The starting design is an antibody Fv directed at a lipoyl-binding domain-containing protein from Actinomycetota. All structures and outcomes described here are computed predictions, and none has been measured.

Target sequence: MAVLVTMPALGEDIVEGTVIRWLKQVGDRVEAGEPLVEVSTDKVDTEIPAEASGELHEIRVPAGRTAPVGTPIAVIEPLADVDDGGPGPGA

Starting design: VH: EVTLKESGPALVKPTQTLTLTCTFSGFSLSTGLMGVGWIRQPPGKALEWLANIWSNDVKFYNPSLKNRLTISKDTSKNQVVLTMTNMDPVDTATYYCARIYSVILDVWGQGTMVTVSS VL: DIQMTQSPSSLSASVGDRVTITCLASEDIDKNIAWYQQKPGKAPKLLIYADYFLNSGVPSRFSGSGSGTDYTLTISSLQPEDFATYYCQQLNNLPWTFGGGTKVEIK

Backbone model:
Amino acid sequence: MAVLVTMPALGEDIVEGTVIRWLKQVGDRVEAGEPLVEVSTDKVDTEIPAEASGELHEIRVPAGRTAPVGTPIAVIEPLADVDDGGPGPGA
Amino acid sequence: EVTLKESGPALVKPTQTLTLTCTFSGFSLSTGLMGVGWIRQPPGKALEWLANIWSNDVKFYNPSLKNRLTISKDTSKNQVVLTMTNMDPVDTATYYCARIYSVILDVWGQGTMVTVSS
Amino acid sequence: DIQMTQSPSSLSASVGDRVTITCLASEDIDKNIAWYQQKPGKAPKLLIYADYFLNSGVPSRFSGSGSGTDYTLTISSLQPEDFATYYCQQLNNLPWTFGGGTKVEIK
Repeated sequence: MAVLVTMPALGEDIVEGTVIRWLKQVGDRVEAGEPLVEVSTDKVDTEIPAEASGELHEIRVPAGRTAPVGTPIAVIEPLADVDDGGPGPGA
Repeated sequence: EVTLKESGPALVKPTQTLTLTCTFSGFSLSTGLMGVGWIRQPPGKALEWLANIWSNDVKFYNPSLKNRLTISKDTSKNQVVLTMTNMDPVDTATYYCARIYSVILDVWGQGTMVTVSS
Repeated sequence: DIQMTQSPSSLSASVGDRVTITCLASEDIDKNIAWYQQKPGKAPKLLIYADYFLNSGVPSRFSGSGSGTDYTLTISSLQPEDFATYYCQQLNNLPWTFGGGTKVEIK
């Protein structure tokens, strides 16, 4: 089952974030916990780690766009016979 | 096999608080990146999302139900509890709980019908 | 909130027909849509997620497509067991919202 990476909750008062840059390209292999994308809020810039291992299948929010917390920003497709124990919360 | 089952009262009087319990098996909310959501469906009408809770205790509520909802989990019992205050006849619906995998409601309980009337 | 306008509200078709169901989102949802099948007295069953991904165990006659605001569920060859109501759901923004449903009746 494909994993949708979402804009995480980045603090109590933060309701959205802006994608600064993607640290991986579509087609790249990623490992769970590996930095995937850098996002900016009005309080802090931070890196969002990959929530699952697999191939970065799709970027849904390109660099320069703002997405609310909980919005899918990318799709990771697990490789065959890879079991990663499920995705993180979509907050 | 993943299963979820809703339990609670079938009949509630107006102004009372509804408490629903989702008991699930085949997955855990103690670790991993899964969640449970609540959705309702009035008879013959469309589905309405109510609330989510995640294994890391992150929670979201439908703002149209303004502070009427509280969601919590008991990881040791594989349960999620939803409370909804100030019930009204318009809240009559079948209430479902469902597993969230990523942001996907991939497995649903059978639902429990709740009627709100005098 | 994102509103999902589903059409038609009902349709009748014969076994073997190609059936198309449409959802229009009130704003761009970036392919963040799911489709559900619900039979009378049963819970919804996930068919399609993230626009075009087929859920495990769902027959390949079901497919999803679309972009921007316009999305489609297609049943390539309708079967008797496909009698049901179908719902779309956007998963782009909270609150998650559902379409009004399309009831599919088999002639």

Residues are numbered sequentially along each chain. Heavy-chain CDR3 lies along the target's N-terminal segment, M1 to L4, while heavy-chain CDR1 and CDR2 meet its C-terminal tail. Light-chain CDR1 and CDR2 gather around target R60, with CDR2 extending to target H57 and E58, and light-chain CDR3 sits at target T71 and P72.

## Step 1: heavy-chain S102W, light-chain Y49F

With heavy-chain S102W and light-chain Y49F together, predicted affinity falls sharply. The serine and tyrosine hydrogen-bond to the backbone of target L4 and A2, respectively, and the variant cannot be placed reliably. Lost hydroxyls or the bulk of tryptophan could be responsible, but the two substitutions are not separated. The starting design is retained.

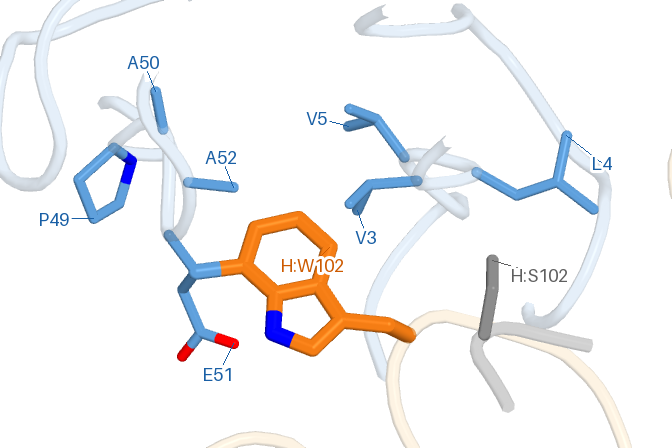
Heavy-chain S102W near target V3, L4 and E51, with the old side chain in gray, the new one in orange and target residues in blue. Dashes in these pictures mark polar contacts in a single prediction; the text follows the consensus of the predictions, so the two can differ.

## Step 2: light-chain N93I

Light-chain N93I raises predicted affinity. In CDR3, asparagine only grazes target P68 and T71, whereas isoleucine rests against P68. A nonpolar side chain probably makes a better partner for the proline ring. This variant becomes the best design so far.

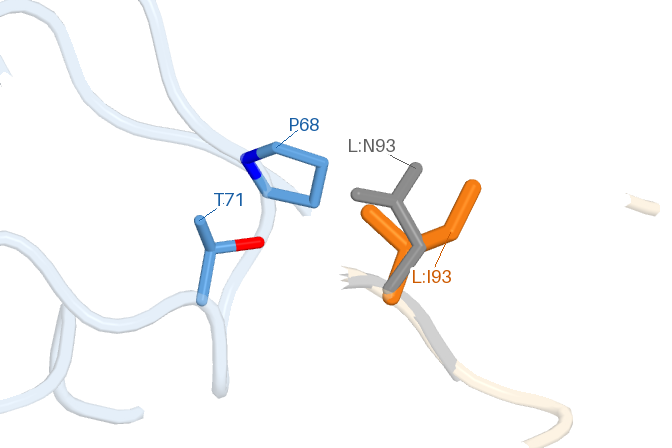
Light-chain N93I with target P68 and T71.

## Step 3: light-chain D30N

The predicted effect of light-chain D30N is positive. This CDR1 position exchanges a salt bridge to target R65 for a hydrogen bond to the backbone of target R60. Asparagine matches aspartate in size but can donate a hydrogen bond, which may explain the gain. The substitution is carried forward.

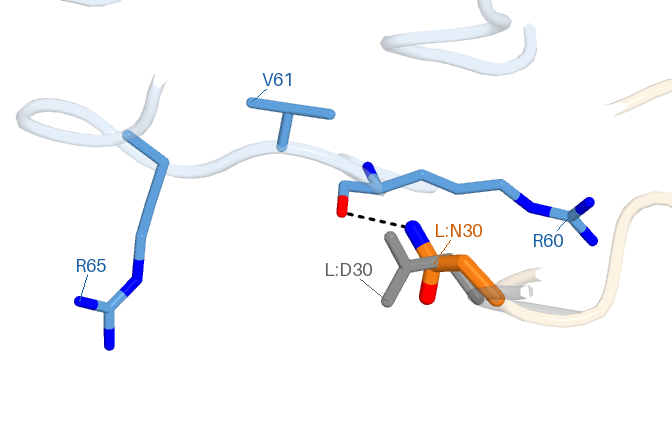
Light-chain D30N beside target R60, V61 and R65.

## Step 4: light-chain F53P

Light-chain F53P has a strongly negative predicted effect and is dropped. The CDR2 phenylalanine lies against target A2, H57 and V75, while the proline variant has no dependable binding arrangement. Proline removes the aromatic surface and restricts the backbone, and either change could unsettle this region.

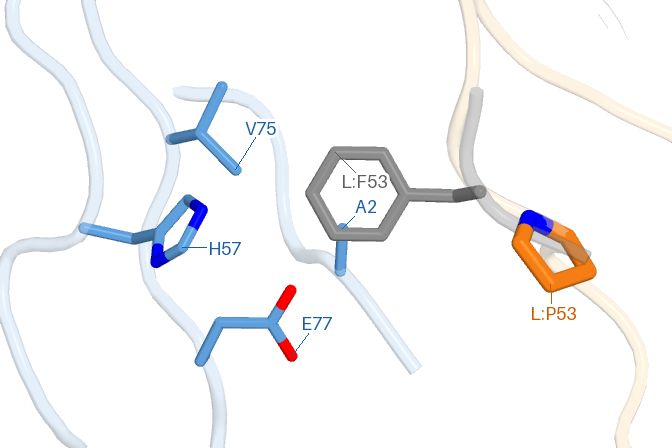
Light-chain F53P among target A2, H57 and V75.

## Step 5: heavy-chain G26Y, light-chain N30Q

When heavy-chain G26Y is paired with light-chain N30Q, predicted affinity falls, and neither is kept. Heavy-chain position 26, in CDR1, has no lasting target contact in either form. Light-chain Q30 loses the bond to the target R60 backbone and only brushes R60, V61, R65 and T71. Glutamine may be too long for that bond, though the heavy-chain change could also contribute.

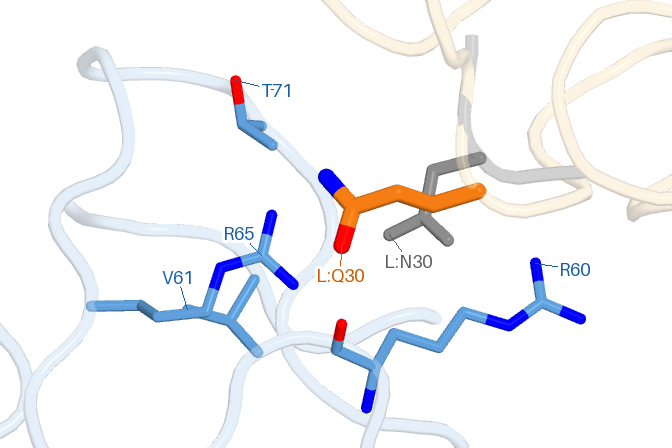
Light-chain N30Q with target R60, V61, R65 and T71.

## Step 6: light-chain N30Y

With light-chain N30Y, predicted affinity falls steeply. Tyrosine leans on target R65 and hydrogen-bonds to it, but gives up the R60 backbone. The aspartate, glutamine and tyrosine variants together suggest that this backbone bond is worth more than contact with R65. Asparagine stays.

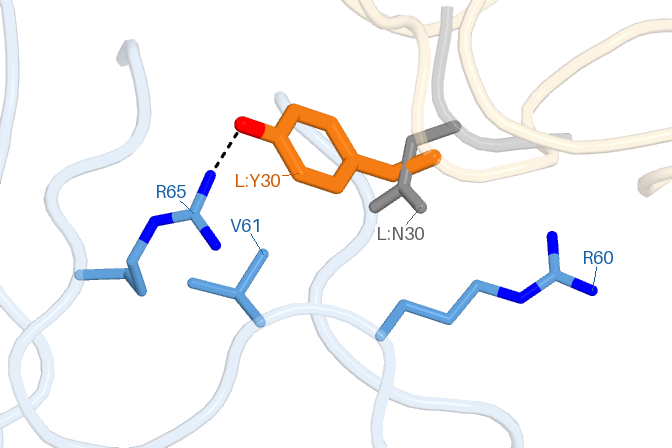
Light-chain N30Y near target R60, V61 and R65.

## Step 7: heavy-chain R99N and D106E

Heavy-chain R99N and D106E, both in CDR3, leave predicted affinity about level. Neither residue at position 99 engages the target steadily, and glutamate touches target M1 as aspartate does. Heavy-chain F60 picks up contact with target V69, with no net benefit. The pair is not adopted.

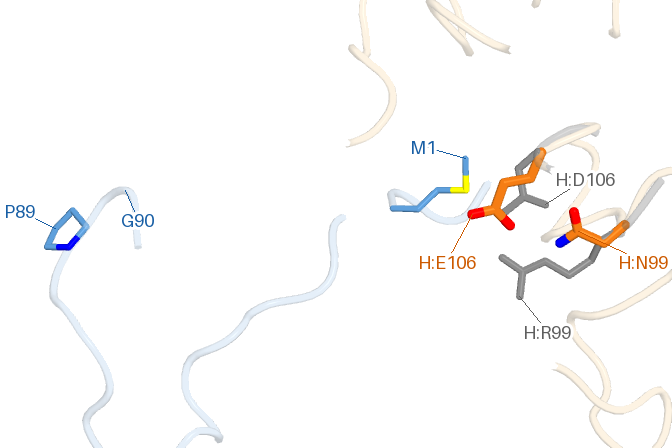
Heavy-chain D106E and R99N with target M1, P89 and G90.

## Step 8: heavy-chain D106Y

The predicted effect of heavy-chain D106Y is roughly neutral, so aspartate remains. Tyrosine still meets target M1, but the binder shifts. Heavy-chain W54, V58 and F60 gain contact with target P89, G90 and V69, respectively, while heavy-chain V103 leaves target T6 and heavy-chain I104 leaves target M1 and L4. These gains and losses may cancel.

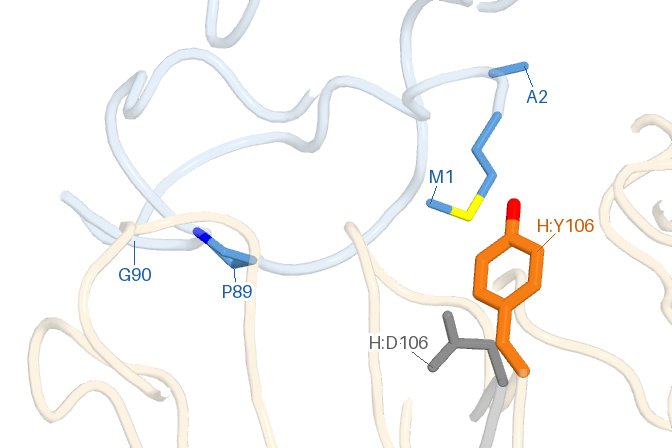
Heavy-chain D106Y with target M1, A2, P89 and G90.

## Step 9: light-chain N32D

Light-chain N32D brings a large fall in predicted affinity and is discarded. This CDR1 residue stays against target P72, and its hydrogen bond to target R60 becomes a salt bridge. The contacts alone do not explain the loss. One possibility is that stripping water from the carboxylate costs more than the charge pair returns.

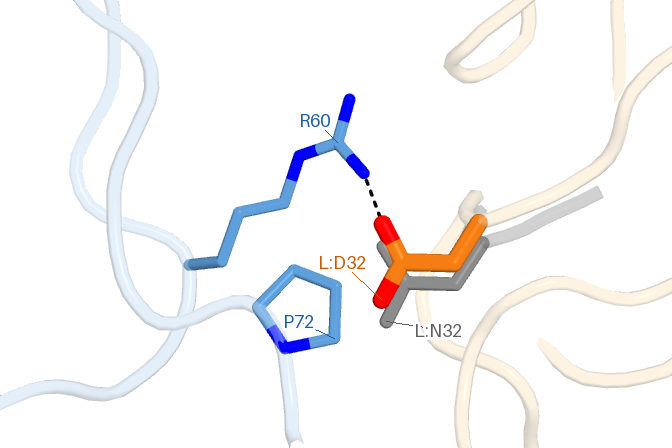
Light-chain N32D beside target R60 and P72.

## Step 10: light-chain Y52S

For light-chain Y52S, the predicted effect is negative. The CDR2 tyrosine hydrogen-bonds to target E58, whereas serine makes no stable contact, presumably because its hydroxyl cannot reach as far. Heavy-chain L33 also parts from target V3. Tyrosine is retained.

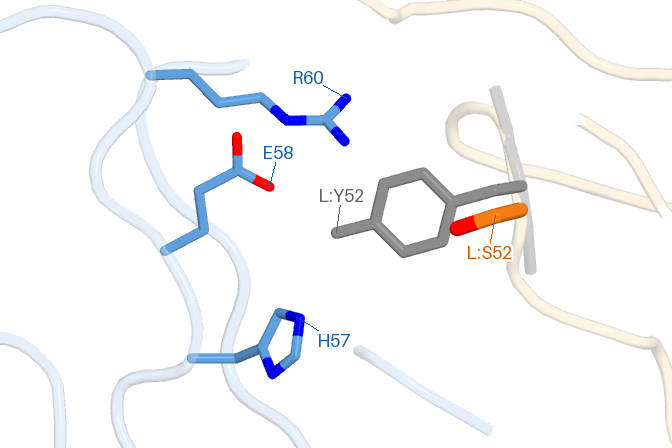
Light-chain Y52S near target H57, E58 and R60.

## Step 11: light-chain N92F

Light-chain N92F lowers predicted affinity and is set aside. A backbone hydrogen bond between this CDR3 position and target T71 gives way to packing against the same residue, and heavy-chain V103 loses target T6. Accommodating the ring may move the loop out of hydrogen-bonding position.

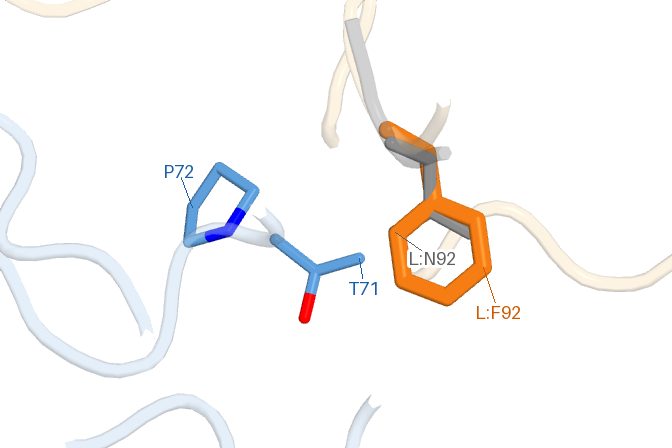
Light-chain N92F with target T71 and P72.

## Step 12: heavy-chain Y101Q

Heavy-chain Y101Q has a negative predicted effect, so tyrosine stays. Its ring, in CDR3, spans target M1 and V3, but glutamine reaches only M1, and heavy-chain I104 loses its own contact with that methionine. A narrow polar side chain probably covers this hydrophobic patch less well.

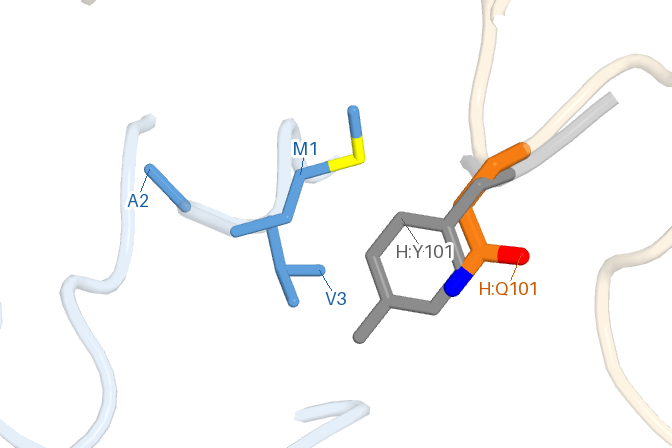
Heavy-chain Y101Q alongside target M1, A2 and V3.

## Step 13: light-chain L91I and L94F

With light-chain L91I and L94F, predicted affinity rises, and both join the best design so far. In CDR3, position 91 skims target L4 and P72 before and after. Position 94, previously without steady contact, now lightly meets target V69 and G70, while heavy-chain V103 loses target T6. The larger ring may help, but such faint contacts explain little, and neither substitution is tested alone.

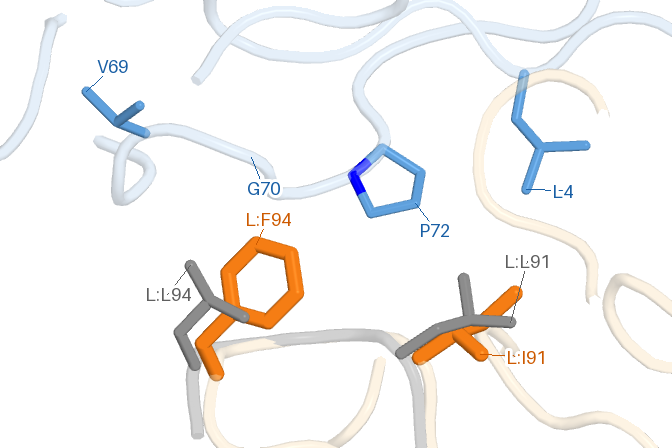
Light-chain L91I and L94F with target L4, V69, G70 and P72.

## Step 14: heavy-chain I104V

Heavy-chain I104V leaves predicted affinity essentially unchanged and is not kept. The smaller CDR3 side chain still contacts target M1. As the binder repositions, heavy-chain F60 and V103 gain target V69 and T6, respectively, and light-chain F53 loses target H57, apparently an even exchange.

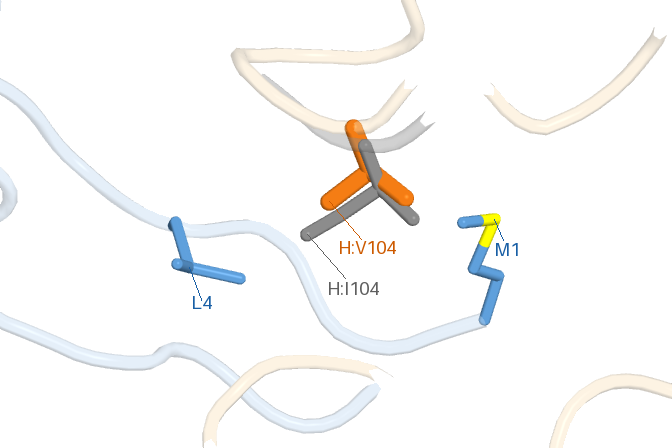
Heavy-chain I104V near target M1 and L4.

## Step 15: heavy-chain G32A and I100L

Heavy-chain G32A and I100L together have a positive predicted effect and are carried forward. The glancing contact of position 32, in CDR1, moves from target G85 and G86 to target E51. Position 100, in CDR3, has no persistent contact either way. The binder shifts, and heavy-chain V103 regains target T6. The benefit may come indirectly from how the loops sit, and cannot be assigned to either substitution.

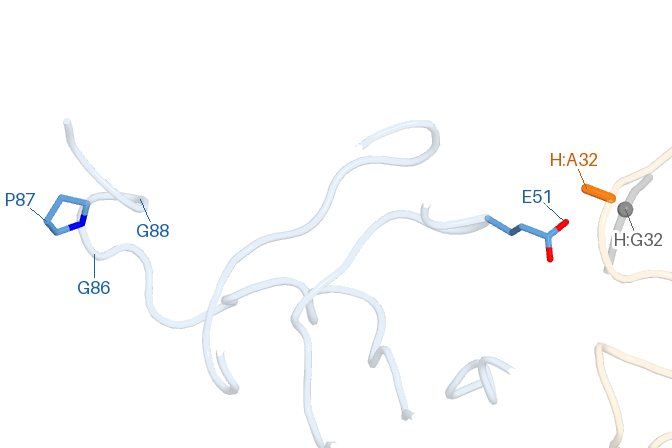
Heavy-chain G32A with target E51, G86, P87 and G88.

## Step 16: heavy-chain S102W, light-chain A50W

When heavy-chain S102W accompanies light-chain A50W, predicted affinity falls sharply, and both are dropped. The serine bonds to the target L4 backbone, while the alanine, in CDR2, sits against L4 and makes a backbone hydrogen bond to target R60. No trustworthy placement emerges for the variant, plausibly because tryptophan crowds these sites. S102W also appears in step 1 but is never tested alone.

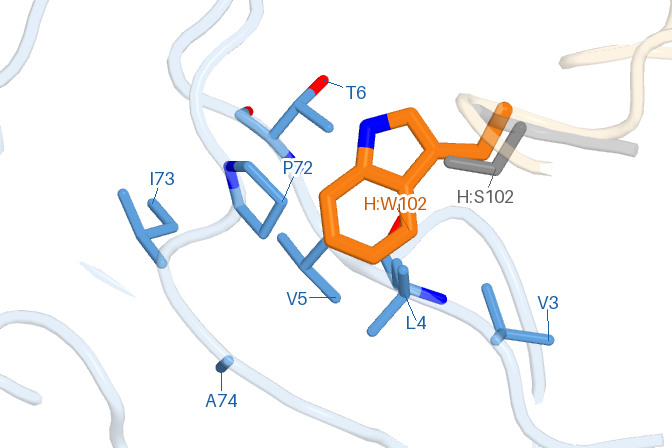
Heavy-chain S102W, laid onto the earlier design's pose, with target V3, L4, T6 and P72.

## The resulting design

The best design overall carries heavy-chain G32A and I100L with light-chain D30N, L91I, N93I and L94F. Its predicted affinity is far above that of the start, and its interface is modelled with confidence. Heavy-chain L33 and V58, initially on the target's tail, now meet target E51 and A9.

Final design: VH: EVTLKESGPALVKPTQTLTLTCTFSGFSLSTALMGVGWIRQPPGKALEWLANIWSNDVKFYNPSLKNRLTISKDTSKNQVVLTMTNMDPVDTATYYCARLYSVILDVWGQGTMVTVSS VL: DIQMTQSPSSLSASVGDRVTITCLASEDINKNIAWYQQKPGKAPKLLIYADYFLNSGVPSRFSGSGSGTDYTLTISSLQPEDFATYYCQQINIFPWTFGGGTKVEIK

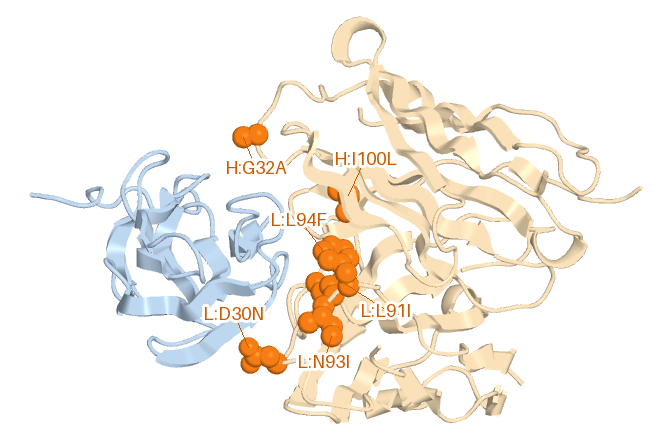
The whole final complex, with the target in pale blue, the binder in pale orange and side chains that differ from the start as orange spheres.

## What this target wants

Around target R60, the predictions favor short, neutral hydrogen-bonding side chains, namely asparagine at light-chain 30 and 32, supported by backbone bonds from light-chain K31 and A50. Nearby, they favor aromatic residues, with light-chain Y52 reaching target E58 and light-chain F53 covering target A2, H57 and V75.

Along the target's N-terminal segment, they favor an aromatic ring at heavy-chain 101. Paired substitutions also suggest keeping heavy-chain S102 and light-chain A50 small and preserving the hydroxyl of light-chain Y49. Heavy-chain 104 tolerates valine, and heavy-chain 106 accepts glutamate or tyrosine. At the target's P68 to P72 loop, the preference is for a hydrophobic residue at light-chain 93 beside the backbone bond of light-chain N92.

The predictions argue against longer side chains at light-chain 30, aspartate at light-chain 30 or 32, serine at light-chain 52, proline at light-chain 53 and phenylalanine at light-chain 92. In particular, the target's arginines do not call for acidic partners at the positions tested, where a neutral amide is predicted to do better than a salt bridge.